The target is a DUF86 domain-containing protein from unclassified Candidatus Bathyarchaeota.

Target sequence: MVAPSFDEIKEIVELRLNQTHELLEEFEYDLKKCAPDEFYSFLLGDKIANKRVTIRDILGSEYMMLHVVVELSEFIKMGIEIGDKTVSGSLPEKTYEAHLKAADFELGYALLLEDYYWMKHRLAYLGEMIESDEALPESLRSVAVKIVDSFKQYKDY

Starting minibinder, our first template: FKMGFADFAFYFILMAAKKLLKKGYITEDQLQQLKDLYARTRNASEVYQLLREKHKVSFEQIKEVLR

Structure prediction before any mutation:
């Protein structure tokens, strides 16, 4: 599947980023922002999760937008450059930490919206990561388990 | 309470609760009860249940502060 160019989707990218930034700032998250073209370049790069998820799928989901923006903000706090090599060029301990923080944030937001269907699917994904993802650092396994356990009643919704 | 990277769901719920406090939908004591529960359980879902079920905050009130 061929991804759209940045020029084709720039307005939607800027709109969804602004919406997500406003939400996070309203909730007083210490947000670090990247430029829209950096966000787009990151989405073209390798991802830890949801490798089948397209750029348009991410832009169309407030949960996925929240996840990506938090993940990028946490990378920036770690001093990591944002682009298409952010994940492939960074230590797994750092990339998985940011990913798990973003997943926890995403689940909290989904819970506030009482979107149990979304929560079920995301918890299944995290469960698969814990069970089968050989790249998940052992030092972070207990954190991933703690996140899933916090929402375990929603795994079978 | 020290924020670890597995506490982001609670942080989101806590910030929503602070907005509910500003709106007058919960009291300061009720906000403190959410913090105390999380300190004991480290379970964001139980904190949300306390807010919804014991503090009687409606889903409509929560949506109001998410906008």

None of these binders has been made or tested, so every structure and every effect on binding is a computed prediction.

What does F12Y, a single added hydroxyl in the binder's first helix, do? Predicted binding is far weaker. Phe12 sits among the target's Leu23, Phe27, Phe105, Tyr109 and Leu112. Tyr12 keeps most of these neighbors but trades Leu23 for Gly108, and binder Ile13 loses touch with target Leu112. The likely cost is burying a polar group in a greasy pocket with no hydrogen bond to repay it.

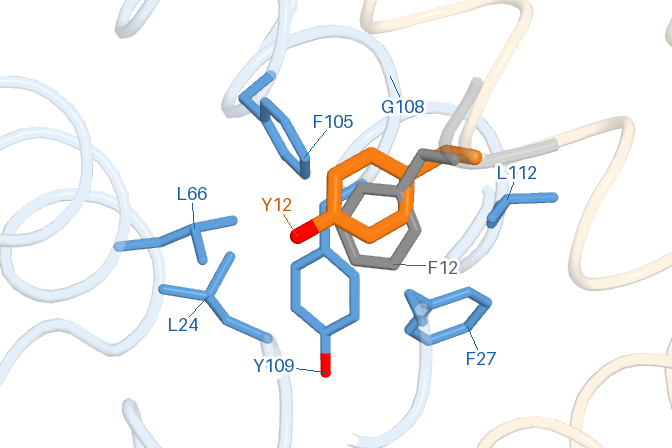
F12Y beside target Phe27, Phe105, Tyr109 and Leu112, with the old side chain in gray, the new one in orange and the target in blue. Only one of the repeated predictions is pictured each time, with dashes for its possible hydrogen bonds; a bond that most other predictions lack is treated as absent in the text.

How do I13M, Y48N and I62Y fare together? They bring a large predicted loss. In helix 3, Tyr48 lies against target Leu111, Leu112 and Glu114 and hydrogen bonds to that glutamate, whereas the short Asn48 reaches only Leu111. Met13 in helix 1 adds a contact with target Leu111, and Tyr62 in helix 4 meets Leu112 as isoleucine does. The missing ring at 48 is a plausible cause, but the mutations cannot be judged separately.

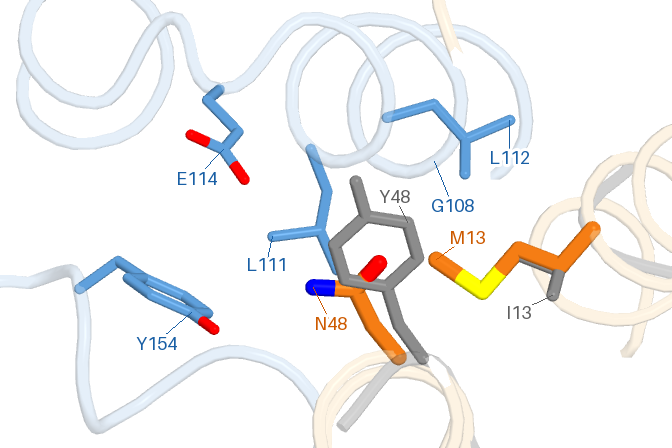
Y48N and I13M, with target Leu111, Leu112 and Glu114.

What happens when F59E puts a charge on helix 4? Predicted binding is about the same, and the template stays. Phe59 touches target Leu113 and Glu114, while Glu59 keeps only Glu114, bringing like charges close together. Binder Lys63 picks up the contact with Leu113, which may compensate.

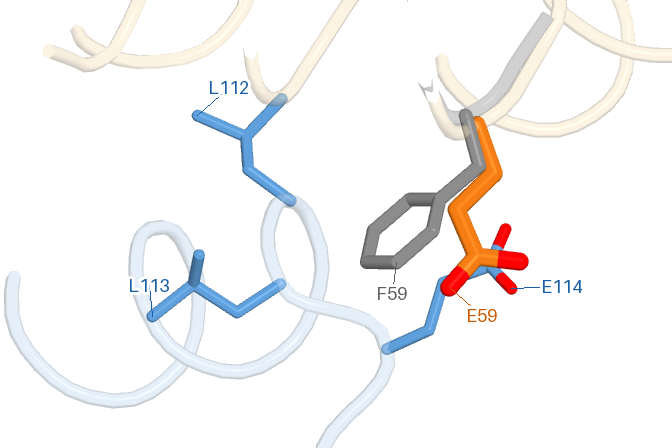
F59E beside target Leu112, Leu113 and Glu114.

And a larger ring in the same place, F59W? This mutation is predicted to destabilize the complex. Trp59 retains target Leu113 and Glu114 and even adds a hydrogen bond to the backbone of Leu112, so the contacts do not explain the result. Its bulk may be awkward here.

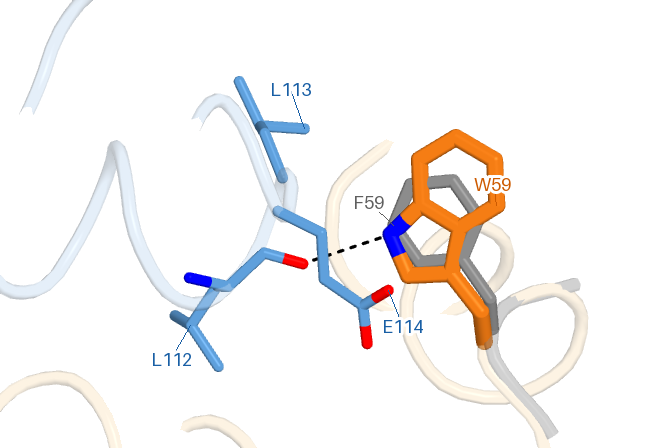
F59W beside target Leu112, Leu113 and Glu114.

What comes of combining R42S, R52A and L66Y? The predicted loss is large. In the template, loop residue Arg42 only grazes the target, Arg52 in helix 3 forms a salt bridge with target Glu114, and Leu66 in helix 4 rests against target Phe27, Leu112 and Leu113. The mutant cannot be placed reliably on the target, so its contacts are unknown. Removing the salt bridge and crowding a hydrophobic patch could both contribute.

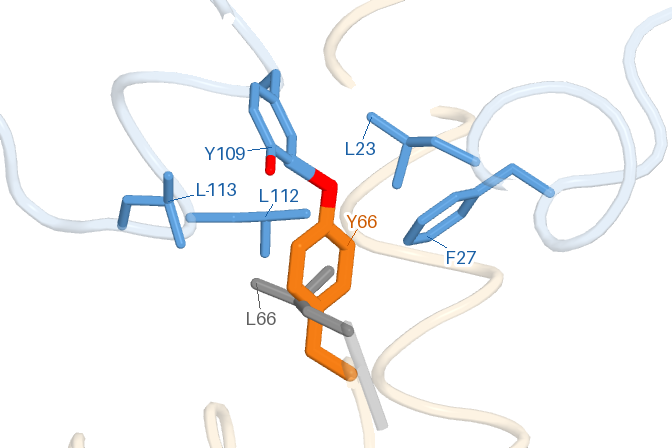
L66Y, with target Phe27, Tyr109, Leu112 and Leu113.

How does the branched side chain of F59I compare with the ring? Predicted binding is stronger, and this mutant becomes the template. Ile59 touches target Leu113 and Glu114, just as Phe59 does. Nearby, binder Lys63 gains target Leu113 and binder Leu66 gains target Tyr109. A compact, uncharged residue may let helix 4 settle more comfortably. The Lys63 contact alone is unlikely to be the explanation, since F59E has it too.

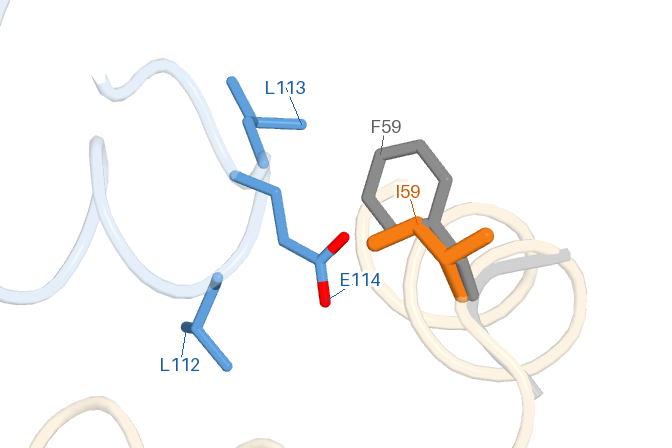
F59I beside target Leu112, Leu113 and Glu114.

What does a proline early in helix 3, S45P, change? Predicted binding holds level, and the template keeps serine. Ser45 hydrogen bonds to the backbone of target Ser150, while Pro45 instead nestles among Leu111, Ser150, Phe151 and Tyr154. Binder Ala6 and Tyr38 also lose their hydrogen bonds to target Lys146. The added nonpolar contact seems roughly to balance the polar losses.

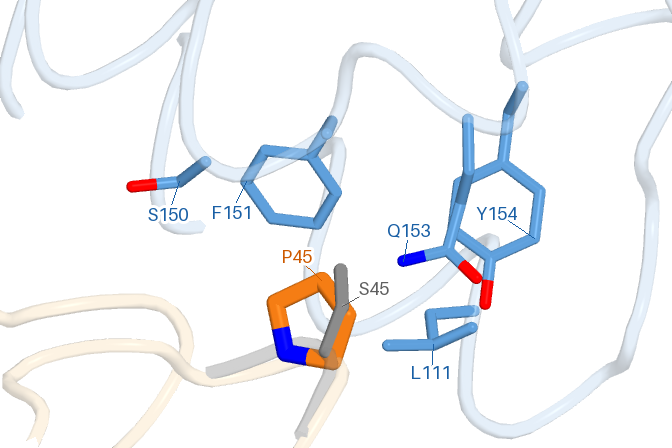
S45P among target Leu111, Ser150, Phe151 and Tyr154.

Does shortening a side chain with L66V matter? There is little predicted effect, so the template is unchanged. Val66 gives up target Leu113 but still reaches Phe27, Tyr109 and Leu112. A smaller aliphatic residue apparently covers enough of this patch.

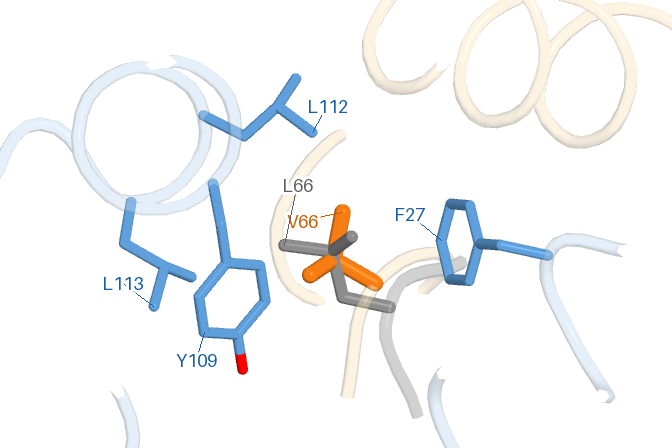
L66V facing target Phe27, Tyr109, Leu112 and Leu113.

What about D7M, Y48M and L66Q as a set? They are predicted to destabilize the complex greatly. At the start of helix 1, Met7 cannot form the salt bridge that Asp7 makes with target Lys146. Met48 loses target Leu111 and the hydrogen bond to Glu114, and the polar Gln66 keeps only Leu112 from the target's hydrophobic patch. Each site gives something up, and their shares of the damage are unknown.

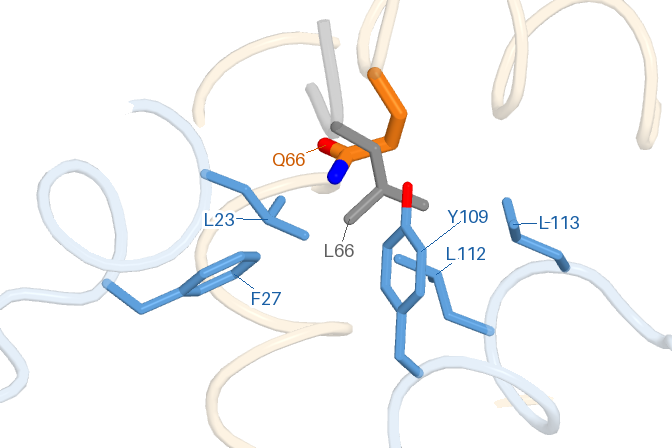
L66Q, with target Phe27, Tyr109, Leu112 and Leu113.

What does a hydroxyl do in A9S? It brings neither a clear predicted gain nor a loss, and alanine stays. Ala9 in helix 1 touches target Asp104 and Phe151 and bonds to Asp104 through its backbone. Ser9 keeps all of this and adds a side-chain hydrogen bond to Asp104. That bond may only repay the cost of taking the hydroxyl out of water.

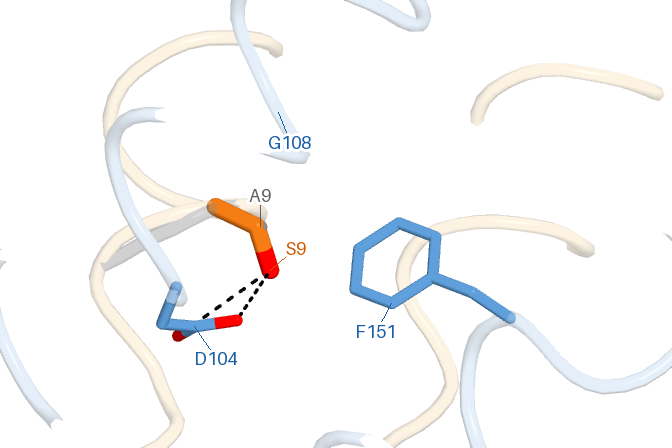
A9S near target Asp104, Gly108 and Phe151.

How does the binder's opening loop respond to A6W? Predicted binding is weaker. Ala6 lies against target Lys146 and makes a backbone hydrogen bond with it, while Trp6 does neither and merely brushes Asp104. Binder Phe5 also loses target Leu140, and binder Tyr38 loses its bond to Lys146. The loop probably shifts to make room for the large ring.

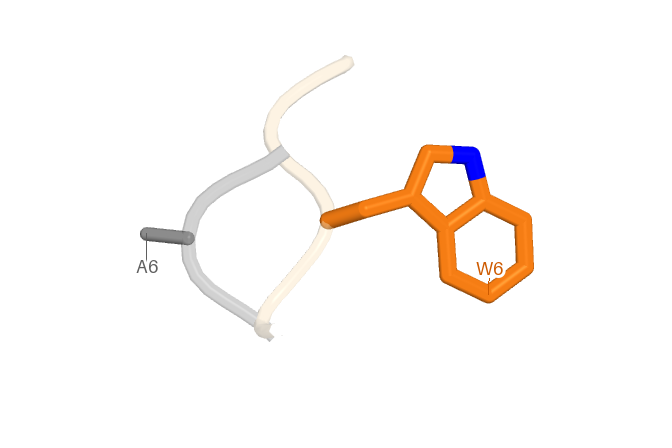
A6W, with the old binder laid onto the new pose and no target residue close enough to draw.

And tryptophan near the other end of the chain, L66W? The result is a large predicted loss. Trp66 keeps target Phe27 and Leu112 but exchanges Tyr109 and Leu113 for Glu26. Meanwhile, binder Lys19 loses its salt bridge to Glu26 and its contact with Phe27. The ring appears too big for a spot that accepts leucine or valine, and it may push helix 1 residues out of place.

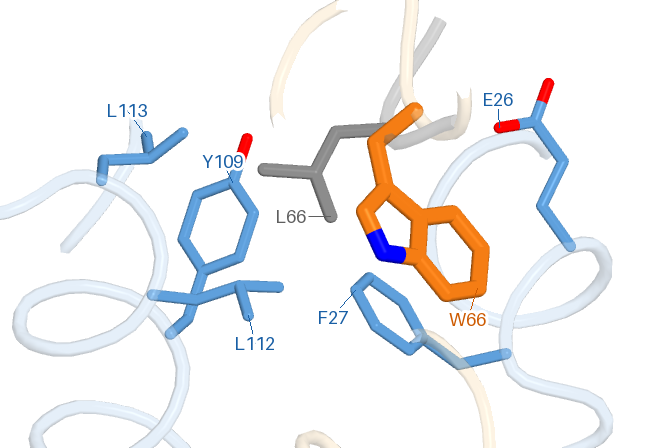
L66W beside target Glu26, Phe27, Tyr109, Leu112 and Leu113.

What if F8G joins S45P and L66V? The combination is predicted to stabilize the complex, and all three enter the template. Gly8 in helix 1 keeps the backbone hydrogen bond to target Asp104 but sheds the ring's contacts with Glu74, Lys101, Asp104 and Phe105. Binder Met3 now reaches Phe105. Pro45 again meets target Leu111, Ser150, Phe151 and Tyr154, and Val66 touches Phe27 and Tyr109.

Removing the ring may let the binder seat itself differently. However, although S45P and L66V are each neutral alone, F8G is never tried by itself, so the credit belongs to the set.

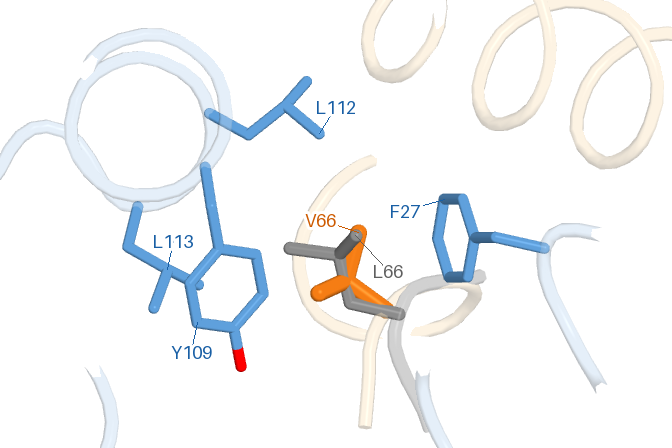
L66V in the triple mutant, with target Phe27, Tyr109, Leu112 and Leu113.

Where do F5Y, D7R and Y48F take this template? To weaker predicted binding. In the opening loop, Phe5 lies among target Glu97, Leu100, Lys101, Leu140 and Val143, and Tyr5 abandons that site for Lys146. Arg7 preserves the backbone bond to target Asp104. Phe48 keeps the ring contacts of Tyr48 but loses the hydrogen bonds to target Glu114 and the Leu112 backbone. Adding one hydroxyl, removing another or reversing the charge could each be responsible.

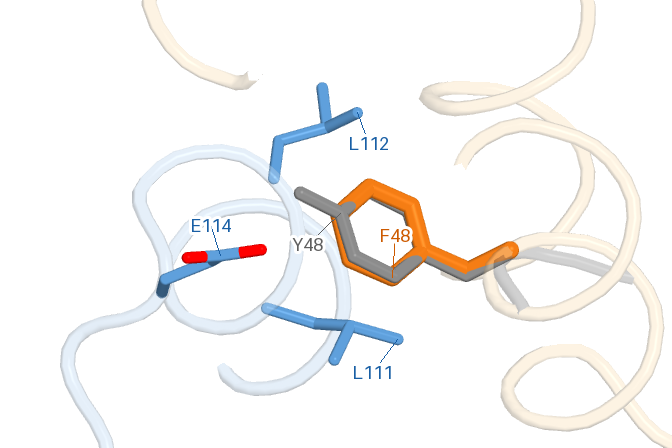
Y48F beside target Leu111, Leu112 and Glu114.

How do the loop mutations F5W, A6R and N43R work out? They give a predicted loss. Trp5 stays in the Phe5 site, though without target Leu140. Ala6 and Asn43 have little contact in this template; Arg6 brings its positive charge near target Lys146, and Arg43 hydrogen bonds to the backbone of target Asp149. Binder Asp7 and Arg42 lose their backbone bonds to target Asp104 and Lys146, respectively. Charge repulsion is a reasonable suspect, but it is not isolated.

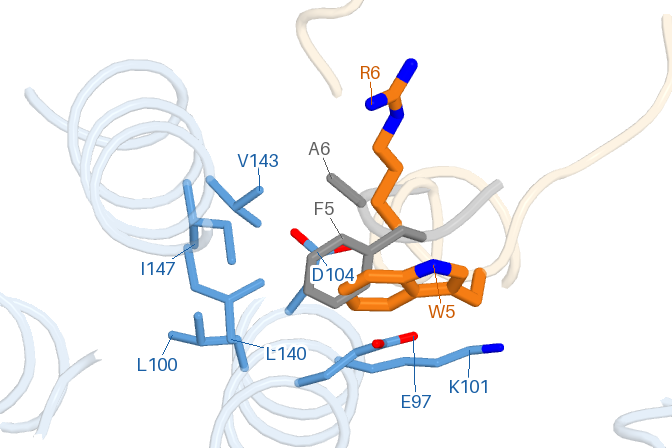
F5W and A6R, with target Glu97, Leu100, Lys101, Asp104 and Val143.

What does F5I do by itself? It yields a predicted gain and is kept. Like Phe5, Ile5 contacts target Glu97, Leu100, Lys101 and Val143. It no longer reaches Leu140, but binder Ala6 now touches target Ile147. Trp5 has the same partners as Ile5, so the advantage may lie in shape, with a compact side chain letting the loop sit closer.

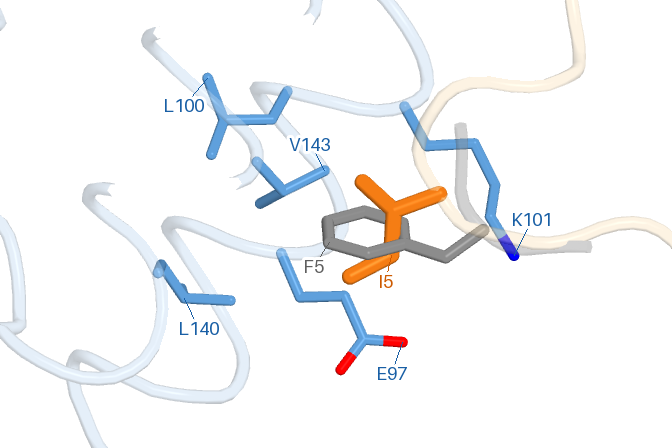
F5I with target Glu97, Leu100, Lys101, Leu140 and Val143.

This mutant is the best of the series. It carries F5I, F8G, S45P, F59I and L66V, and its predicted binding is far stronger than that of the starting design.

Final sequence: FKMGIADGAFYFILMAAKKLLKKGYITEDQLQQLKDLYARTRNAPEVYQLLREKHKVSIEQIKEVVR

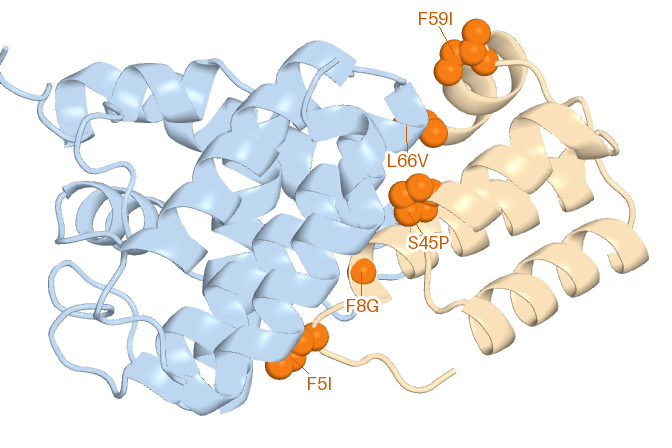
The whole final complex, with the target in pale blue, the binder in pale orange and side chains that differ from the start as orange spheres.

For this target, the predictions favor a binder that covers the hydrophobic surface around Phe27, Phe105, Tyr109 and Leu112 with well-fitted nonpolar side chains. On the binder, that means phenylalanine at 12 and leucine or valine at 66, supported by Met15, Ala16 and Ile62. Isoleucine is preferred to phenylalanine at 5 and 59. Glycine at 8 and proline at 45 are favored in combination with Val66.

Polar contacts frame this core in the modelled complex. The backbone of binder residues 7 to 9 bonds to target Asp104, binder Lys19 pairs with target Glu26, and binder Tyr48 and Arg52 hold target Glu114. Tyr48 looks worth keeping, although it is only ever replaced alongside other mutations. The predictions argue against a hydroxyl at binder position 12 and tryptophan at 6, 59 or 66, and less certainly against a polar residue at 66 or a positive charge at 6.